The target is a MerR family transcriptional regulator from Rummeliibacillus; the sequence shown may be one domain of it.

Target sequence: MKISKFIEAVCTTKDTVRHYEELGILNPIRKEKNARDYSEKDIEDFNVIKELQNLGFTLKDIQIIFQIKRETKCNSYELISTVLSILIARKKSLEEELIELQEKMQNLEELITQISKIKRGRR

Starting binder, a 67-residue minibinder: NLEAVRARKRRVRMVYYILKWLFGDPENLDEYTEEEKEMYRNYLKEHPKYKRQYELLKRLEKELEKQ

Structure prediction before any mutation:
């Protein structure tokens, strides 16, 4: 399919698609006259890119993940193990962020409590 | 509540997309011939460790269609 149909199918923008192509994480087949032809594989790749971004992976991280996918056979132990390790590391990073966020919330609650007491004591 | 249902549905979709991408579904691979797809499907069905992965993919697919 041409880019306009692809953009509609995955609900994105031309700039996003071109950016992913520039990064090498989206690689449509080139046909006659160097025209791009987007396939079901490109839809699958796009959907995976978006889901990884939603998990908080950077585009740089996603480039690494997609490089591993290209260099490793589907359903191989190597591919599964490597991707699993990357996901576990991301989960650990998210757990650390959650702890930090909880600490910030506690600090903010204490400040709100103390200022509220001062406000009541003044009037 | 509706927010919890929507969040679960989104999680199932994410898992389905990533697993399909990792496992390689021969029905959806444009670069494979019909003969190669049939050989791969038969291999998955007969090989115990890949059979479970194939069945998981199909279960998630049905769950997404149902919801």

Every structure, contact and outcome below was computed from models, not measured, so each effect on binding is a prediction.

## Step 1: L22N

Leu22, in the binder's first helix, lay against target residues Leu79, Ile80 and Val83, while its backbone hydrogen-bonded with the backbone of target Asn75. The swap put a polar side chain there.

Predicted binding was essentially unchanged, and the starting design stayed the current lead. The pose shifted. Asn22 kept the backbone hydrogen bond but touched only Ile80. Elsewhere, binder Tyr17 gained a hydrogen bond to target Asn47, and binder Tyr32 reached Lys73 and the backbone of Cys74. These polar gains may have offset the lost greasy contact.

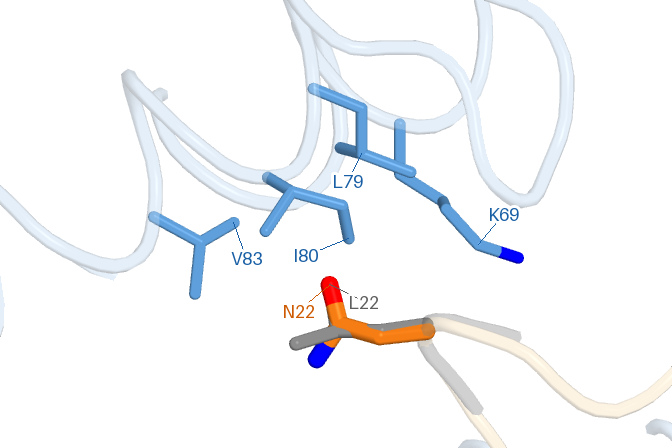
L22N, with the old side chain in gray, the new one in orange and target residues Lys69, Leu79, Ile80 and Val83 in blue. The close-ups each come from a single predicted structure, whose polar contacts are dashed; only those that persist from model to model count as bonds in the text.

## Step 2: R10E and L22F

Arg10, also in the first helix, had no lasting contact with the target. Leu22 held the greasy patch described above. One swap reversed a charge; the other introduced an aromatic ring.

The pair scored below the current lead and was dropped. The model gave no reliable placement, so no new contacts can be read. Phenylalanine is bulkier than leucine and may have fitted poorly, but R10E could equally be to blame.

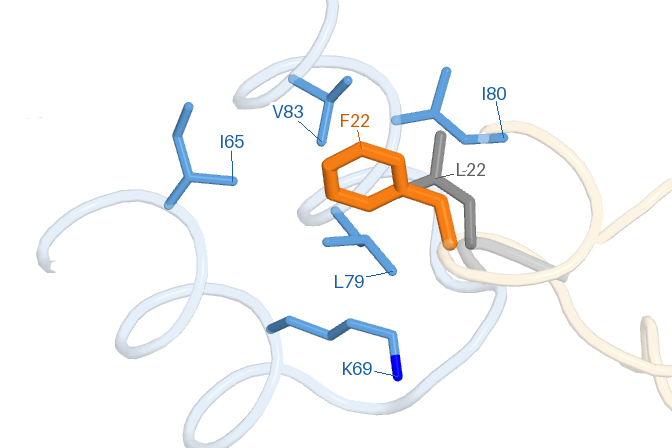
L22F beside target residues Ile65, Lys69, Leu79, Ile80 and Val83.

## Step 3: R10Q and L22W

The same two positions changed again. Arg10, still without a steady partner, became neutral, and Leu22 gave way to the largest natural side chain.

The predicted effect was negative, and the lead stood. Again the binder's placement was too uncertain to interpret. Tryptophan's bulk is a possible cause, though the two swaps were not separated.

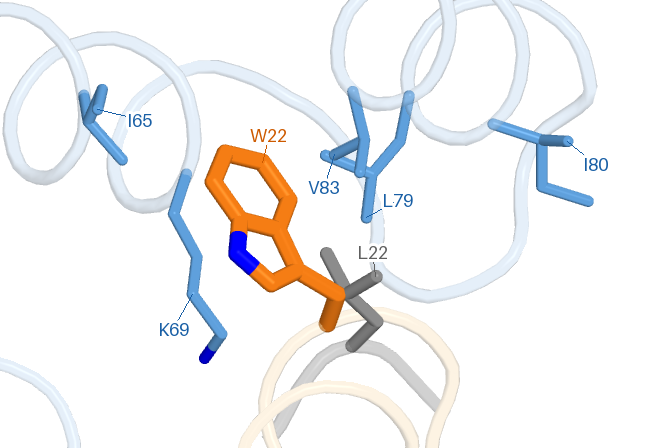
L22W beside target residues Ile65, Lys69, Leu79, Ile80 and Val83.

## Step 4: I18Y and L22M

Ile18, one helical turn before Leu22, made only light contact with target Val48 and Leu52. It became tyrosine, while Leu22 became the more flexible methionine.

Predicted binding was reduced, so neither swap was kept. With no trustworthy pose, the contacts cannot say which one mattered. Tyrosine is larger and more polar than isoleucine, which may not suit that greasy spot.

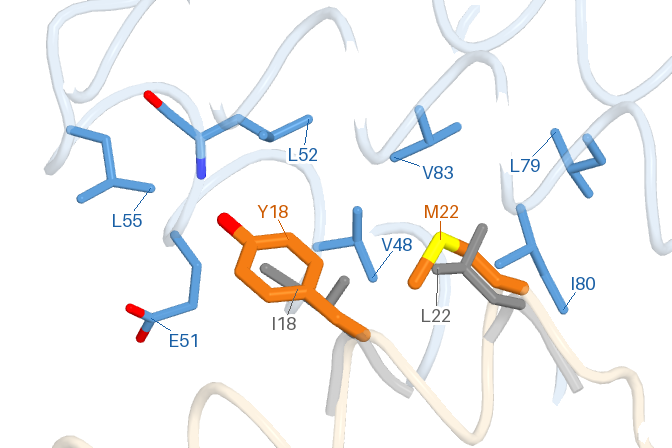
I18Y and L22M, with target residues Val48, Glu51, Leu52, Leu55, Leu79, Ile80 and Val83.

## Step 5: M14Y and K20R

In the first helix, Met14 rested against target Glu51 and Leu55, and Lys20 passed close to target Glu44. M14Y added a bulky ring; K20R preserved the positive charge.

This version scored below the current lead, which was retained. The new interface was not resolved with confidence. Since K20R kept its charge, the added size at position 14 is the more obvious suspect, but that is only an inference.

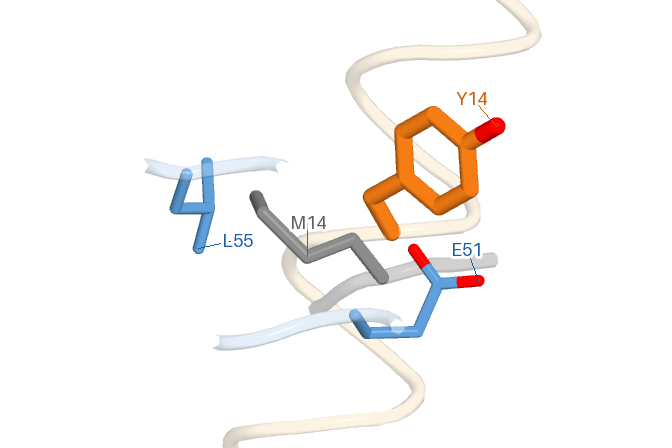
M14Y beside target residues Glu51 and Leu55.

## Step 6: L22I and Y40L

Leu22 became isoleucine, similar in size and greasiness but different in shape. Tyr40, in the second helix, had no steady target contact at this stage and became leucine.

The outcome was worse, and both swaps were set aside. No dependable contacts emerged, and the earlier ones do not explain the loss or assign it to either position.

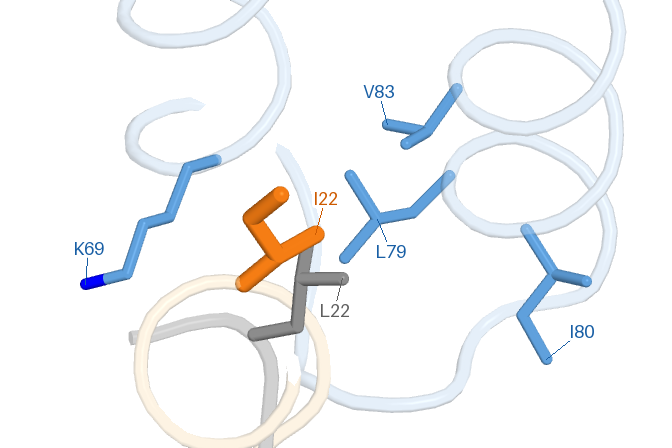
L22I beside target residues Lys69, Leu79, Ile80 and Val83.

## Step 7: M39P and Q53E

Both positions are in the second helix. Met39 had no steady contact, whereas Gln53 hydrogen-bonded to target Asn75.

This pair scored above the current lead, and both swaps were carried forward. Pro39 just grazed Asn75, and Glu53 touched nothing consistently. Binder Tyr40 now rested against Asn75, while Leu22 lost Ile80 and binder Asp30 lost its hydrogen bond to target Ser39. The contacts do not clearly explain the gain, and the two swaps cannot be given separate credit.

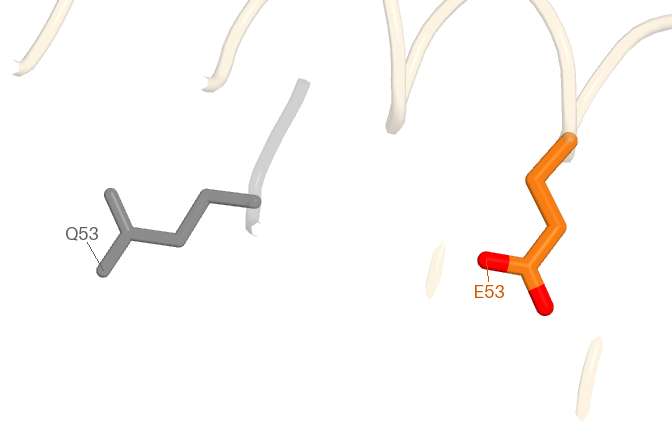
Q53E, with the old binder laid onto the new pose; no target residue is close enough to be drawn.

## Step 8: Y40F

Tyr40 of the second helix was now in contact with target Asn75. This single swap removed its hydroxyl and kept the ring.

Predicted binding was reduced, and Tyr40 stayed. The altered pose was not reliable enough to read. Because the hydroxyl was the only thing removed, its polarity probably matters, perhaps beside the polar Asn75.

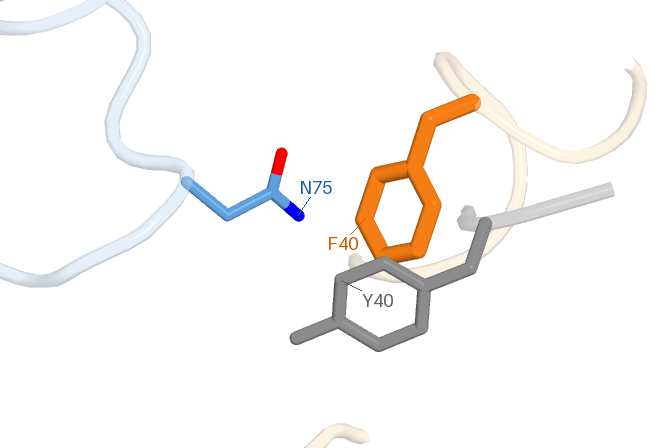
Y40F beside target residue Asn75.

## Step 9: I18L

Ile18 made light contact with target Glu51 and Leu52. Leucine has the same number of atoms, arranged differently.

The predicted effect was negative, leaving the lead as it was. Leu18 brushed Val48 and Leu87 instead, and neighboring Tyr17 lost its contact with target Asn47. Greasiness barely changed, so side-chain shape is the likelier reason.

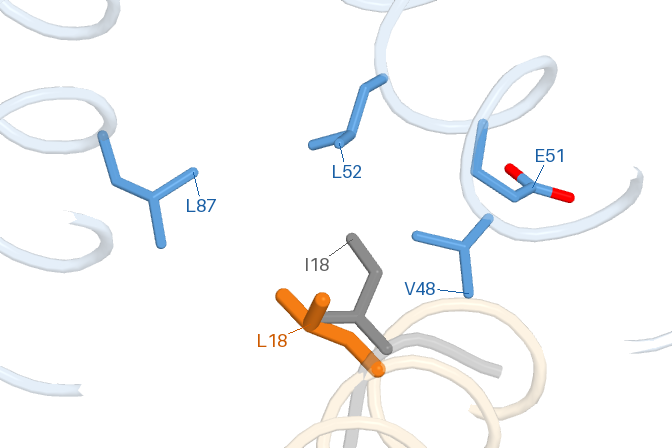
I18L beside target residues Val48, Glu51, Leu52 and Leu87.

## Step 10: I18N, W21F and L22W

All three sit in the first helix. Ile18 lightly touched Glu51 and Leu52. Trp21 hydrogen-bonded to target Asp45 and covered Val48, Ile65, Phe66 and Lys69. Leu22 lay on Leu79 and Val83, with its backbone paired to that of Asn75.

The combination scored far below the current lead and was rejected. No confident arrangement replaced the old one. Phenylalanine cannot make tryptophan's side-chain hydrogen bond, a plausible part of the loss, but the three effects remain tangled.

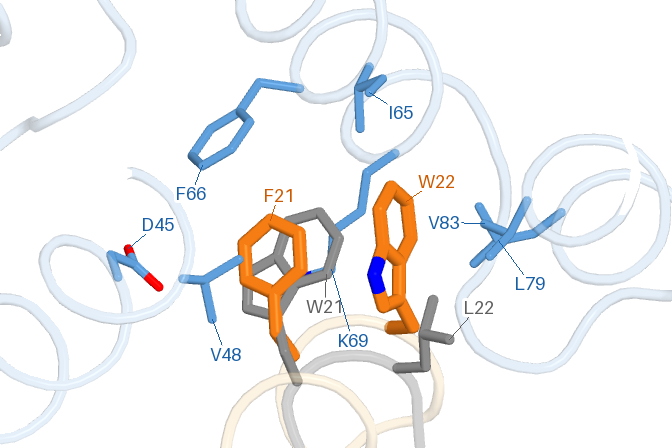
W21F and L22W, with target residues Asp45, Val48, Ile65, Phe66, Lys69, Leu79 and Val83.

## Step 11: M14A, F23A and K66A

Met14 contacted target Glu51 and Leu55. Phe23, near the end of the first helix, contacted Asn75 and Ile80. Lys66, near the binder's C-terminus, had no steady target contact. All three became alanine.

Predicted binding improved, and the trio joined the lead. Ala14 kept Glu51, Ala23 only skimmed Cys74 and Asn75, and Ala66 remained uninvolved. Binder Arg13 now met Glu51, while Tyr32 contacted Lys73 and hydrogen-bonded to the backbone of Cys74. Smaller side chains may have made room for these contacts, though no single swap can be credited.

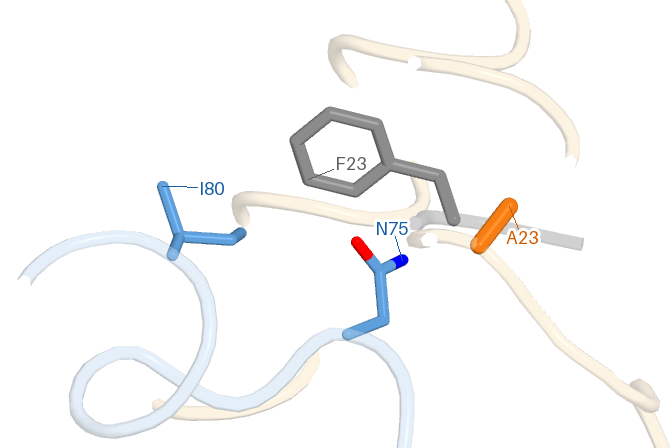
F23A beside target residues Asn75 and Ile80.

## Step 12: P39M

In the current lead, Pro39 of the second helix contacted target Asn75, Tyr77 and Ile80. This swap restored the starting residue, methionine, on its own.

It scored above the lead and was kept. Met39 held Tyr77 and Ile80. Nearby, binder Pro26 reached Cys74, Glu35 reached Tyr77, and Glu36 traded a salt bridge with Lys73 for a hydrogen bond from its own backbone to Asn75. Proline generally fits poorly within a helix, which may explain the gain. It also leaves open whether M39P had helped at step 7.

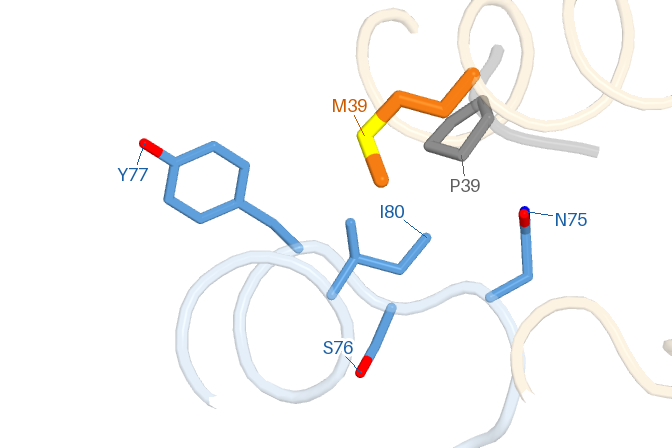
P39M beside target residues Asn75, Ser76, Tyr77 and Ile80.

## Step 13: A23N, E31Y and E36M

Ala23 and the loop residue Glu31 made only slight contacts, with Cys74 and Asn75 and with Lys73 respectively. Glu36, in the second helix, did more: its backbone hydrogen-bonded to Asn75, and its side chain touched Ser76 and Tyr77 and hydrogen-bonded to Tyr77's backbone.

The predicted effect was strongly negative, so all three were discarded. The new pose was not trustworthy. Methionine cannot replace glutamate's side-chain hydrogen bond, a likely contributor, but not an isolated one.

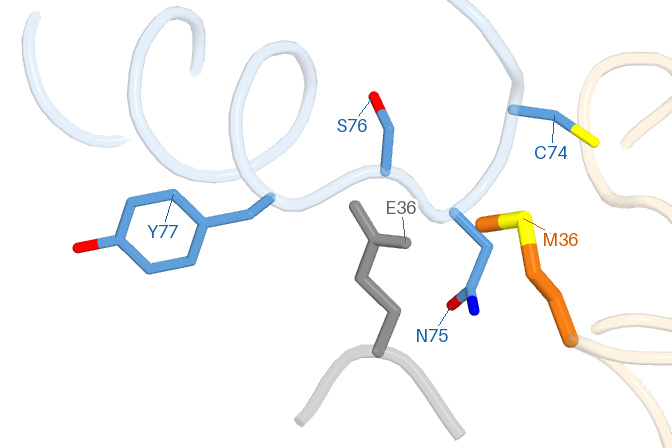
E36M, laid onto the earlier design's pose, with target residues Cys74, Asn75, Ser76 and Tyr77.

## Step 14: R13Y, L22H and E36N

Arg13 formed a salt bridge with target Glu51. Leu22 again covered Leu79, Ile80 and Val83, and Glu36 made the contacts just described.

Predicted binding fell sharply, and the lead was unchanged. No replacement contacts could be identified with confidence. Tyrosine lacks the positive charge needed for a salt bridge with Glu51, which probably hurt, but the other two swaps may have contributed.

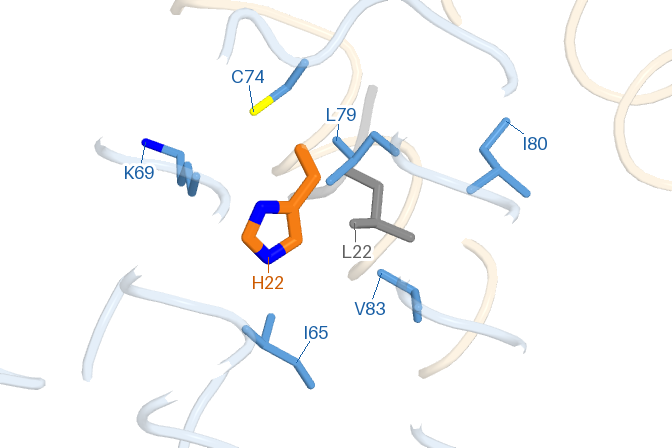
L22H beside target residues Ile65, Lys69, Cys74, Leu79, Ile80 and Val83.

## Step 15: Y17K, P26R and E35Y

Tyr17, in the first helix, contacted target Asn47 and Glu51. Pro26, in the loop, contacted Cys74, and Glu35, in the second helix, contacted Tyr77.

The trio scored far below the current lead and went no further. Its pose was unresolved. Lysine could in principle attract Glu51, so charge offers no ready explanation for Y17K, and the contacts do not single out a culprit.

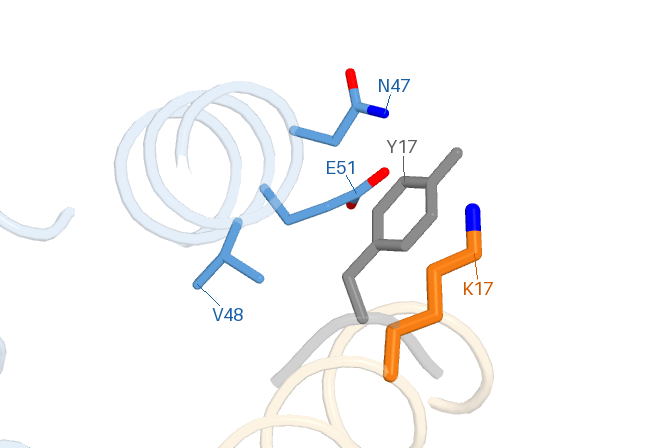
Y17K beside target residues Asn47, Val48 and Glu51.

## Step 16: L56E

Leu56, in the second helix, had no steady target contact. The swap replaced a greasy side chain with a negatively charged one.

Predicted binding was about the same, and the swap was not adopted. Glu56 also stayed clear of the target, which plausibly explains the small effect.

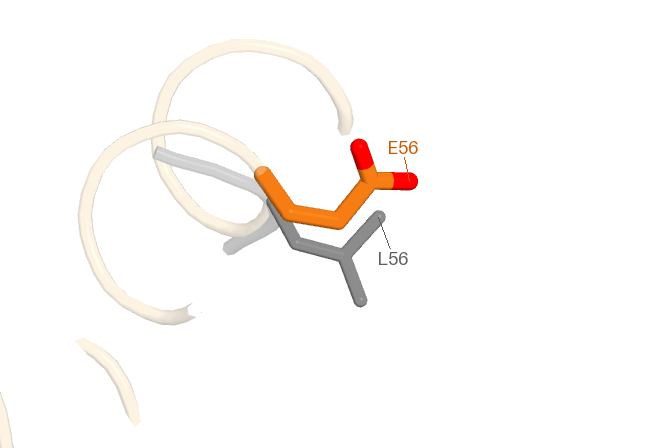
L56E; no target residue is close enough to be drawn.

## Step 17: Y32V, E35K and M39H

Loop residue Tyr32 contacted Lys73 and Asn75 and hydrogen-bonded to the backbone of Cys74. In the second helix, Glu35 contacted Tyr77, and Met39 contacted Tyr77 and Ile80.

The result was much worse, and none of the swaps was kept. The model offered no dependable new interface. Valine cannot form tyrosine's side-chain hydrogen bond, a probable cost, though the other changes are confounded with it.

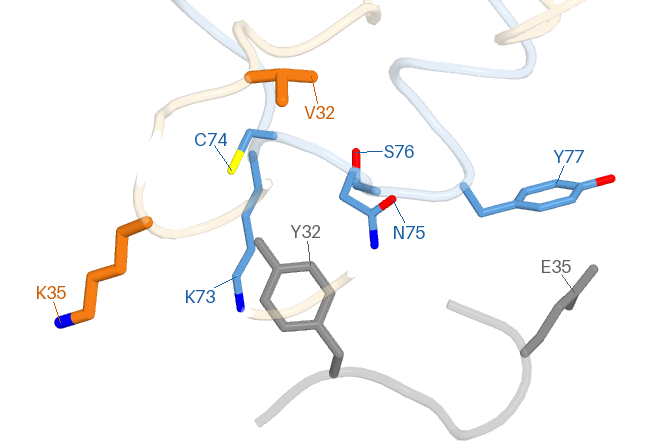
Y32V and E35K, laid onto the earlier design's pose, with target residues Lys73, Cys74, Asn75, Ser76 and Tyr77.

## The overall best

The lead from step 12 finished first, scoring far above the start. It differs from the starting design by M14A, F23A, Q53E and K66A; position 39 is methionine again.

Final binder: NLEAVRARKRRVRAVYYILKWLAGDPENLDEYTEEEKEMYRNYLKEHPKYKREYELLKRLEKELEAQ

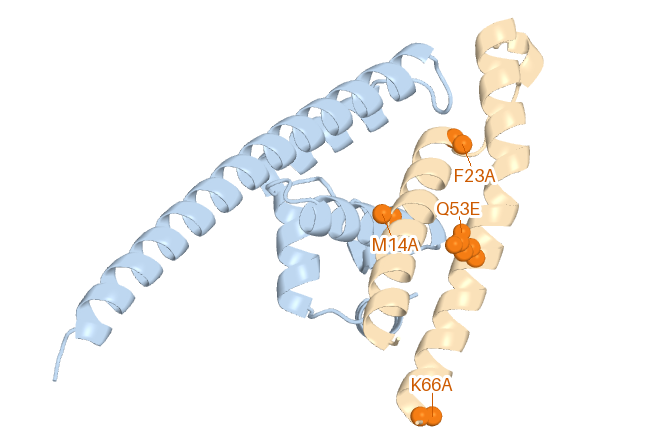
The whole final complex, with the target in pale blue, the binder in pale orange and side chains that differ from the start as orange spheres.

## What this target wants from a binder

The predictions favor a first helix that combines greasy, aromatic and positively charged side chains. Trp21 is its broadest anchor, covering Val48, Ile65, Phe66 and Lys69 while hydrogen-bonding to Asp45. Tyr17 meets Asn47 and Glu51. Positive charge suits the acidic residues: Arg13 pairs with Glu51, and Lys20 with Glu44. A small residue at 14 is compatible with this arrangement, though its own benefit was never isolated.

Leu22 suits the patch of Leu79, Ile80 and Val83. Asparagine alone was predicted to be neutral there; the other replacements all lost, but always alongside other swaps. At 18, isoleucine beat leucine in a direct comparison.

The target's loop from Lys73 to Ser76, and Tyr77 beyond it, favors polar groups that can hydrogen-bond, supported by close packing. Tyr32 and Glu36 supply such bonds, and Pro26 and Glu35 add contact. Tyr40 should keep its hydroxyl, as Y40F lost on its own. Methionine at 39 was favored over proline in the later design.

What to avoid, on these predictions, is changing several contacting residues at once: that preceded every steep fall, although it also hid which swap was responsible. Positions facing away, such as 56, appear more tolerant and are likely to offer little direct gain in binding.